# Fitting a helical minibinder to a patch of charges and aromatic rings

How can a small helical protein grip a surface that mixes acidic, basic and aromatic side chains? Charged groups give up favorable contacts with water when they are buried, while rings offer broad faces that reward a close fit. The loops of this target, a cell surface protein from Ruminococcus, pose both problems at once.

The target sequence: MNELQDQRGVLKRYKDEKGVTEIFIPDNVGIIDEGAFCDCTNLVRILVPDTVQVISDTAFSGCENLKCIALPESTIRVGWYAFRGCRSLKDLTIPSTLKEIGKYAFAGCDCLSKVKVTHDDKVYEFNLRGELDNERWQKIRHSLSSIGKDIAS

The starting binder, 94 residues long: EAVSAMSIAKELDAAQPDSPKVREAEELLAILRARGRRFRSLEEARRLLERLEELAEENEAIRRIAERRRPEFERDLGPDSAEELREVERERRR

Predicted starting complex, target first:
């Protein structure tokens, strides 16, 4: 099995393999680099460890059969086009601490009609009427920080 | 260090934000970057060039970006693919 990252915890490229539909990203990875999983059409499920802080531009672009992915609370940035063309993606979980969603990060995610958001150890669901973009994301974050604080206090 | 296709895409977006034509060019550039700066086929390269030419006719800032970045783009294509694209361009101008 080849190494998927360099010495600084950057996963630069995963080699897509027929018959391998599920992978676990090593827990020493902090950055999933540009294009790391681009066009990995065999993957259905990818387990992201809680060490990952950055999902870079195009990282999962063209993962057409990826059905679910959960970003850990450590993830603060999702790059431009990161999940472009993940047309089977329907179960997306992202942390409320995610600061920004890059432009067109979820373009072509035609099955993505809702998003699960982890906030203060709870999971909330939001319906999407269109592409999940940064404007929609910031509104979701804002609503959670207001309501959650009032309720949790 | 080599300038990535996404760097070009971000310049195009800054020059003409929220444009469907720019988004199309960005998607083609994202495919190039994600595949390690190689097109699967000459046809993909032709589509990107055609889209950039259309954008350049429509937007002067994009035309300047395209002219400045063309050598980097052609270097990423490799010499055989770049020459084939130049031949197509010459034939289209006839």

All structures here, and all verdicts on whether binding rises, falls or holds, come from computation rather than measurement.

In the starting model, the binder's first helix sets Met6, Lys10 and Asp13 against target Trp80. Its second helix gathers Glu26, Glu27 and Ala30 around target Tyr81, and salt bridges flank both rings. Each candidate is made from the template, meaning the best design so far. Residues belong to the binder unless marked as the target's.

## Candidate 1

What happens when Lys10→Tyr/Glu27→Tyr puts a ring on each of the first two helices? Predicted binding is reduced. In the template, Lys10 forms a salt bridge with target Asp57 and lies against target Trp80, while Glu27 rests on target Tyr81. The candidate cannot be placed reliably, so its contacts are unknown. Lost charge and added bulk are both plausible causes.

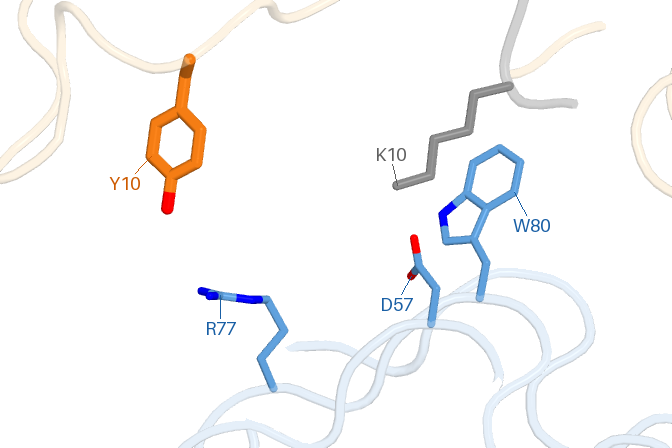
Lys10→Tyr is overlaid on the template's pose, with the old side chain gray, the new one orange, and target Asp57, Arg77 and Trp80 blue. Dashes in these pictures mark polar contacts in a single prediction; the text follows the consensus of the predictions, so the two can differ.

## Candidate 2

How does Ala34→Gly/Arg40→Glu/Glu87→Arg fare? It ranks lower, and its position on the target is uncertain. Ala34, in helix 2, normally touches target Cys38, and glycine removes that methyl group while tending to loosen helices. The loop residue Arg40 pairs with target Asp39, which a glutamate might repel. Glu87, in helix 5, has no lasting contact to lose.

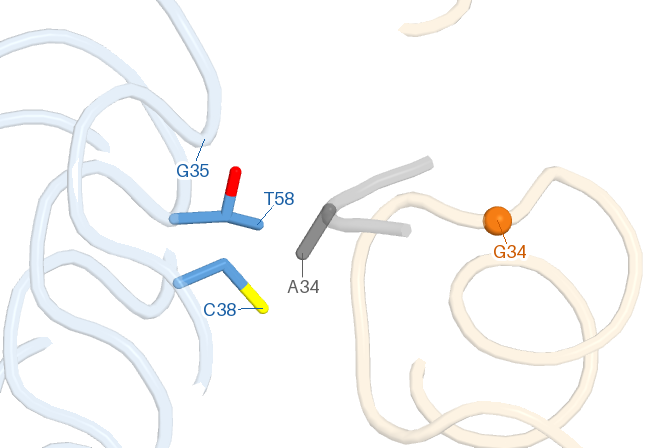
Ala34→Gly is overlaid on the template's pose beside target Gly35, Cys38 and Thr58.

## Candidate 3

What does Ala15→Val/Glu26→Ala/Glu84→Gln do? Predicted binding is essentially unchanged, and the template stays. Glu26 hydrogen-bonds to target Tyr81 and lies against it, whereas alanine hardly reaches the ring. Met6 also loses contact with target Thr58, and positions 15 and 84 stay off the interface. The hydrogen bond seems dispensable, perhaps because water serves its partners about as well.

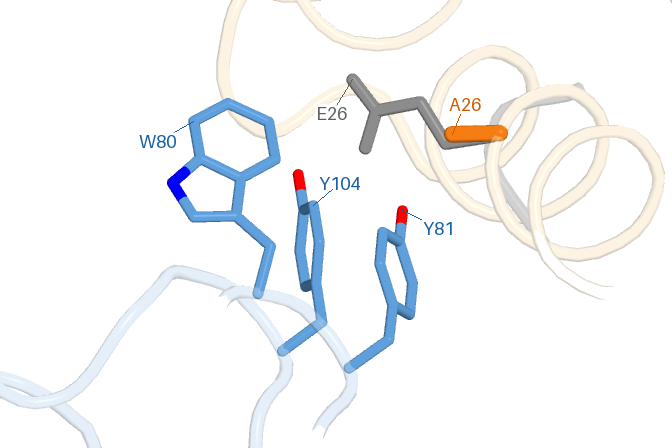
Glu26→Ala is shown with target Trp80, Tyr81 and Tyr104.

## Candidate 4

Where does Arg23→Tyr/Glu27→Gln/Ala30→Tyr, all in helix 2, leave the design? It is a poorer predicted binder, with no dependable placement. Arg23 in the template leans on target Tyr104 and pairs with target Glu131, a salt bridge tyrosine cannot make. Glu27 and Ala30 both meet target Tyr81, so a ring at position 30 may crowd it, though the three effects cannot be separated.

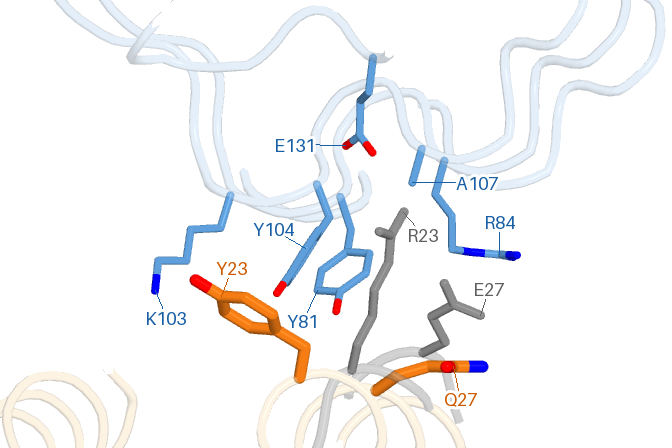
Arg23→Tyr/Glu27→Gln is overlaid on the template's pose near target Tyr81, Arg84, Tyr104 and Glu131.

## Candidate 5

What if Lys10→Asn/Asp13→Gln/Glu27→Leu removes three charges? This is predicted to impair binding. Neutral amides cannot reproduce the salt bridges from Lys10 to target Asp57 and from Asp13 to target Lys103. Leucine could in principle replace Glu27 against target Tyr81, but the model is too uncertain to show whether it does.

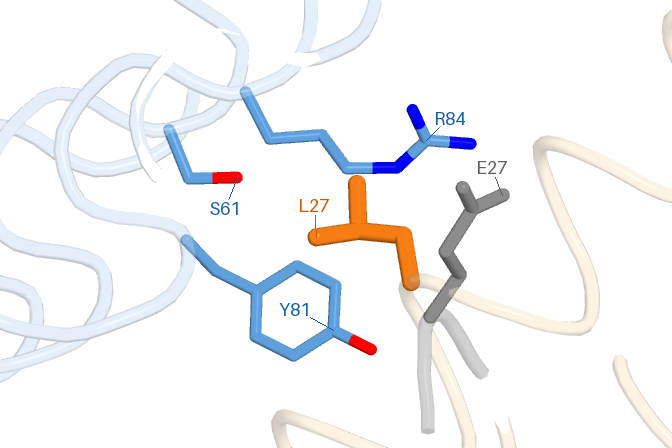
Glu27→Leu is shown with target Ser61, Tyr81 and Arg84.

## Candidate 6

How does Glu26→Ala/Glu53→Leu/Ala66→Ile compare? Predicted binding is improved, and this becomes the template. Ala26 again gives up the hydrogen bond to target Tyr81. Ala34 gains contact with target Thr58, while Met6 loses target Trp80.

Neither Leu53 in helix 3 nor Ile66 in helix 4 holds a target contact. Since candidate 3 carries Ala26 without benefit, these hydrophobic residues may help by firming up the binder's own fold.

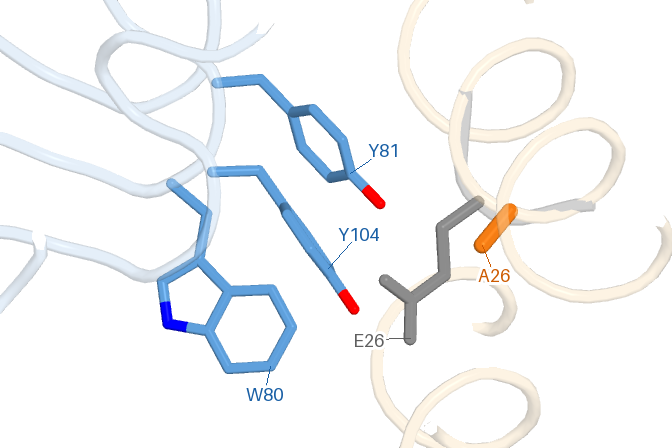
Glu26→Ala appears beside target Trp80, Tyr81 and Tyr104.

## Candidate 7

What follows from Asp13→Met/Arg23→Leu/Glu27→Asp? The result is a large predicted loss, with no settled arrangement on the target. In the template, Asp13 pairs with target Lys103 and hydrogen-bonds to target Tyr104, roles that methionine suits poorly. Arg23 lies on that same tyrosine. Glu27 now bridges to target Arg84 as well as touching target Tyr81, and aspartate may fall short of them.

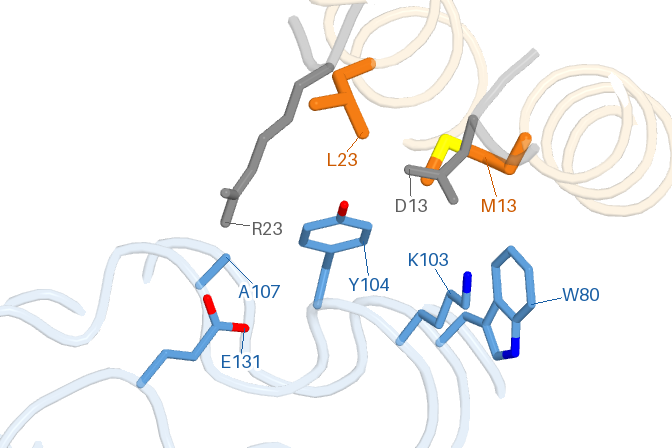
Asp13→Met/Arg23→Leu is shown with target Trp80, Lys103, Tyr104 and Glu131.

## Candidate 8

How does helix 2 respond to Glu27→Asp/Arg33→Tyr/Ala34→Arg? Predicted binding is sharply reduced, and the new contacts cannot be trusted. Besides shortening Glu27, the substitutions remove the charge with which Arg33 pairs with target Glu34. They also put a long side chain where Ala34 fits against target Cys38 and Thr58, probably a cramped spot.

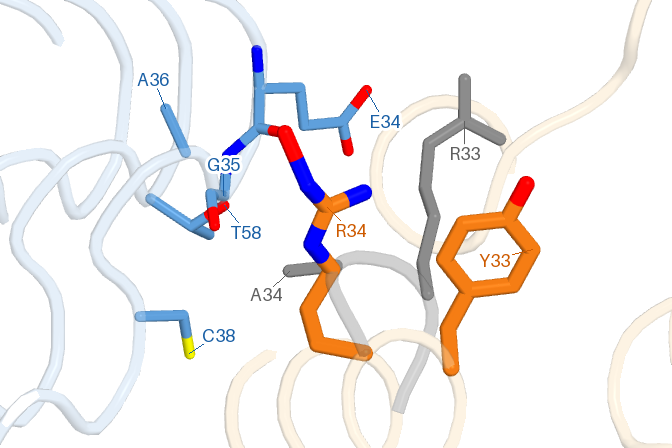
Arg33→Tyr/Ala34→Arg is shown with target Glu34, Cys38 and Thr58.

## Candidate 9

What is the effect of Lys10→Ala/Ala26→Met/Ile31→Met? The candidate ranks lower. Ala10 still touches target Trp80 but cannot pair with target Asp57, and Asp13 slips off the tryptophan. Met31 lacks the contact that Ile31 makes with target Arg84. Met26 does reach target Tyr104, but this apparently fails to offset the losses.

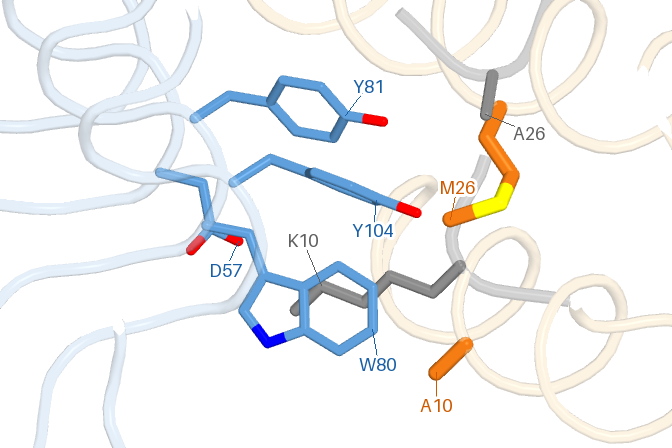
Lys10→Ala/Ala26→Met is shown with target Asp57, Trp80, Tyr81 and Tyr104.

## Candidate 10

What about Arg33→Tyr/Ala34→Arg/Arg35→Glu, three neighbors late in helix 2? This is a far poorer predicted binder, and it finds no convincing position. The template's Arg33 and Arg35 pair with target Glu34 and Asp39, respectively. Both positive charges disappear, one turning negative, and an arginine at the close-fitting position 34 does not appear to stand in for them.

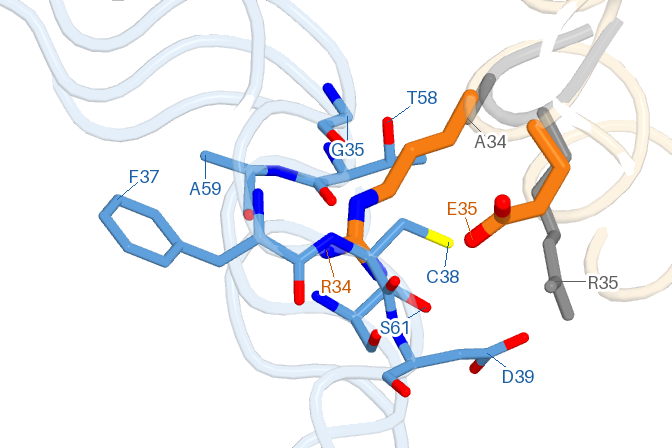
Ala34→Arg/Arg35→Glu is overlaid on the template's pose near target Cys38, Asp39 and Thr58.

## Candidate 11

Which way does Pro17→Ala/Glu27→Ser/Arg35→Tyr move the prediction? It brings a predicted loss, and the binder sits differently. Ser27 hydrogen-bonds to target Asp57 and touches target Trp80. Tyr35 hydrogen-bonds to target Ser61 and lies against target Tyr81 and Arg84. The loop at position 17 no longer grazes target Lys103.

These new contacts replace the salt bridges from Glu27 to target Arg84 and from Arg35 to target Asp39. A plausible-looking interface can still rank below the one it displaces.

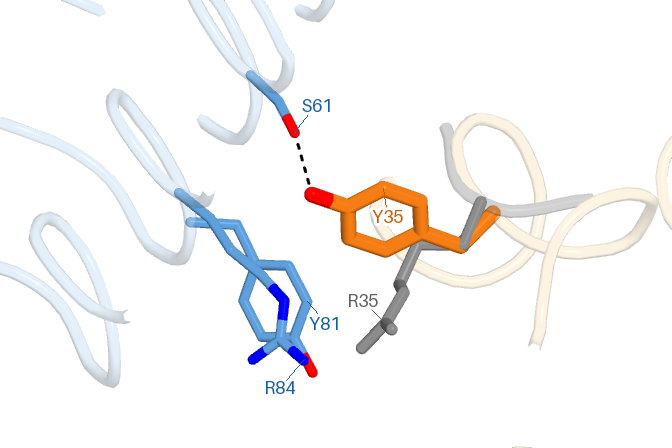
Arg35→Tyr is shown with target Ser61, Tyr81 and Arg84, with the old binder overlaid on the new pose.

## Candidate 12

Does Ala2→Arg/Ser19→Asp/Glu44→Asp make a difference? It ranks higher and becomes the template. Positions 2 and 19 lie in loops and position 44 in helix 3. None engages the target steadily before or after, so the contacts do not explain the gain.

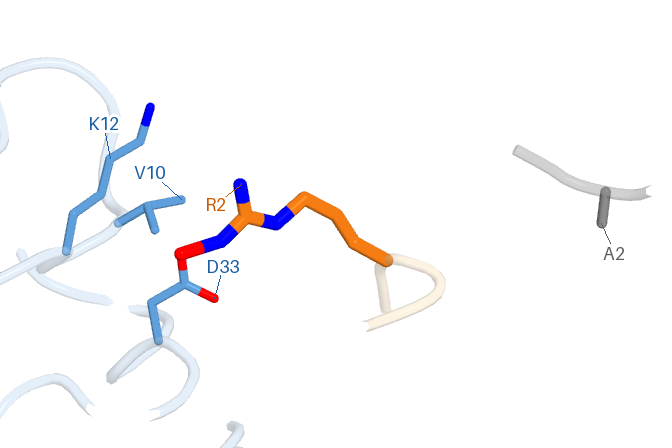
Ala2→Arg is shown with target Val10, Lys12 and Asp33, with the old binder overlaid on the new pose.

## Candidate 13

What does Glu27→Asp do by itself? Predicted binding is greatly reduced. In the template, Glu27 lies against target Tyr81 and Arg84, with a backbone hydrogen bond to the former and a salt bridge to the latter. With aspartate, no reliable complex emerges.

The charge is the same and only a methylene group is missing, so reach and geometry probably matter, and aspartate's weaker preference for helices may contribute. This substitution could by itself account for the large losses of candidates 7 and 8.

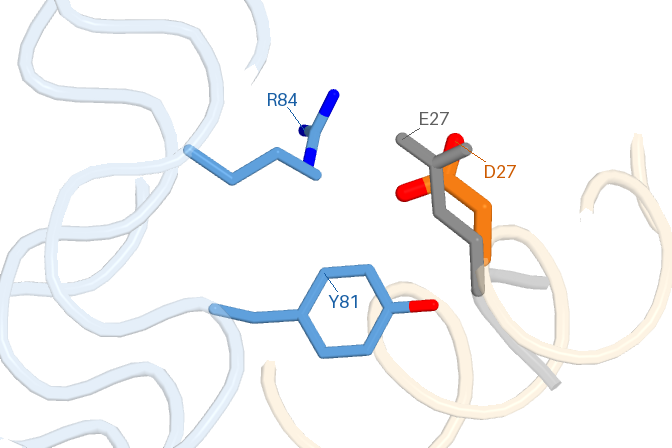
Glu27→Asp is shown with target Tyr81 and Arg84.

## Candidate 14

How does Ala5→Leu/Glu50→Arg, in helices 1 and 3, turn out? It is predicted to improve binding, and both substitutions are carried forward. Neither position has a steady target contact in either form, but the loop residue Arg37 gains a backbone hydrogen bond to target Arg13. The benefit is presumably indirect.

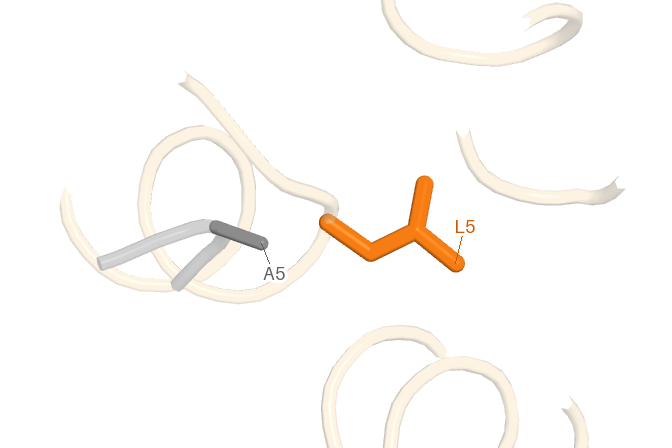
Ala5→Leu is shown with the old binder overlaid on the new pose and no target residue close enough to draw.

## Candidate 15

What comes of Ser7→Asp alone, in helix 1? It gives a predicted gain and joins the template. Neither side chain keeps contact with the target. Elsewhere, Met6 regains target Trp80, Arg37 loses its hydrogen bond to target Arg13, and Arg38 leaves target Cys38. A subtle shift in seating may be responsible, but the contacts leave the cause open.

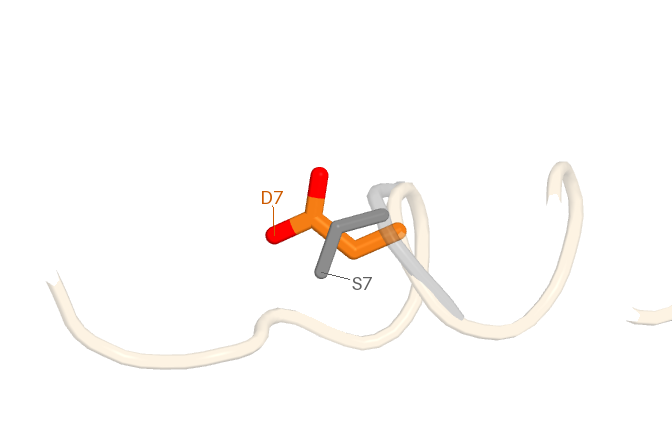
Ser7→Asp is shown with no target residue near enough to draw.

## Candidate 16

Where does Ile31→Glu/Arg33→Tyr rank? It ranks far lower. Glu31 trades isoleucine's packing against target Arg84 for a salt bridge, and Arg35 no longer sits close to that like charge. Tyr33 still touches target Glu34, with a hydrogen bond replacing the salt bridge. Perhaps the charge pair at position 33 is worth more than the new one, or Glu31 is costly to withdraw from water.

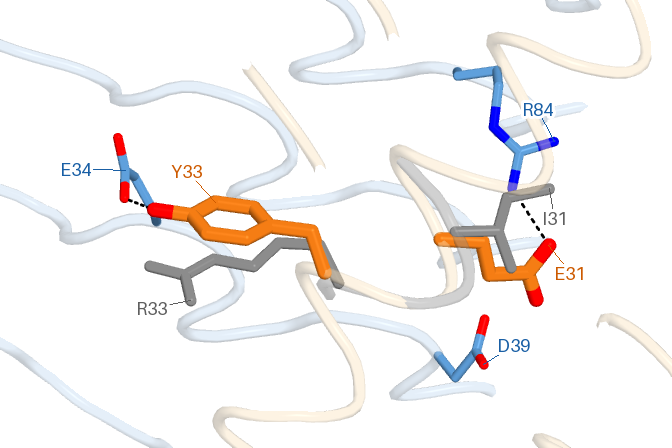
Ile31→Glu/Arg33→Tyr is shown with target Glu34, Asp39 and Arg84.

## Candidate 17

What results from Glu27→Arg/Arg37→Pro/Arg38→Leu? It is predicted to impair binding severely, leaving the placement unresolved. Arg27 would bring a positive charge toward target Arg84. In the loop, Arg37 only brushes target Arg13, but proline restricts the backbone. Arg38 lies against target Arg13 despite their like charges and hydrogen-bonds to the backbone of target Tyr14, which a leucine side chain cannot do.

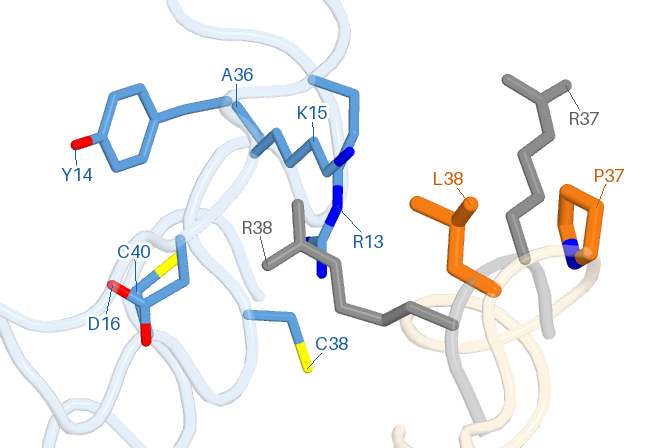
Arg37→Pro/Arg38→Leu is shown with target Arg13, Tyr14, Lys15 and Cys38.

## What this target wants from a binder

Candidate 15 is the best design overall and a far better predicted binder than the start. It carries Ala2→Arg/Ala5→Leu/Ser7→Asp/Ser19→Asp/Glu26→Ala/Glu44→Asp/Glu50→Arg/Glu53→Leu/Ala66→Ile, and its interface is modelled with confidence.

Its sequence: ERVSLMDIAKELDAAQPDDPKVREAAELLAILRARGRRFRSLEDARRLLRRLLELAEENEAIRRIIERRRPEFERDLGPDSAEELREVERERRR

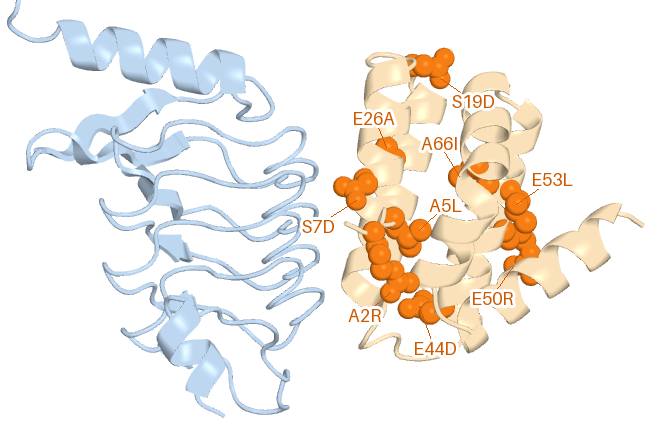
The final complex shows the target in pale blue and the binder in pale orange, with side chains that differ from the start as orange spheres.

The predictions most clearly favor glutamate at position 27, where it reaches target Tyr81 and Arg84. Every candidate replacing it ranks lower, and aspartate alone causes a large predicted loss.

Other interface preferences are less certain, resting on grouped substitutions or modelled contacts alone. In helix 1, the predictions favor nonpolar Met6 against target Trp80 and Tyr81, positive Lys10 opposite target Asp57, and negative Asp13 beside target Lys103 and Tyr104. In helix 2, they favor small alanines at 30 and 34, Ile31 against target Arg84, Arg23 along target Tyr104, and arginines at 33 and 35 for target Glu34 and Asp39. Arg38 adds a hydrogen bond from the loop.

The predictions disfavor trading these charge pairs for rings or hydrophobic groups, reversing their charges, and enlarging the close-fitting alanines. They favor preserving this face and varying the residues around it, since every predicted gain includes substitutions at positions with no steady target contact.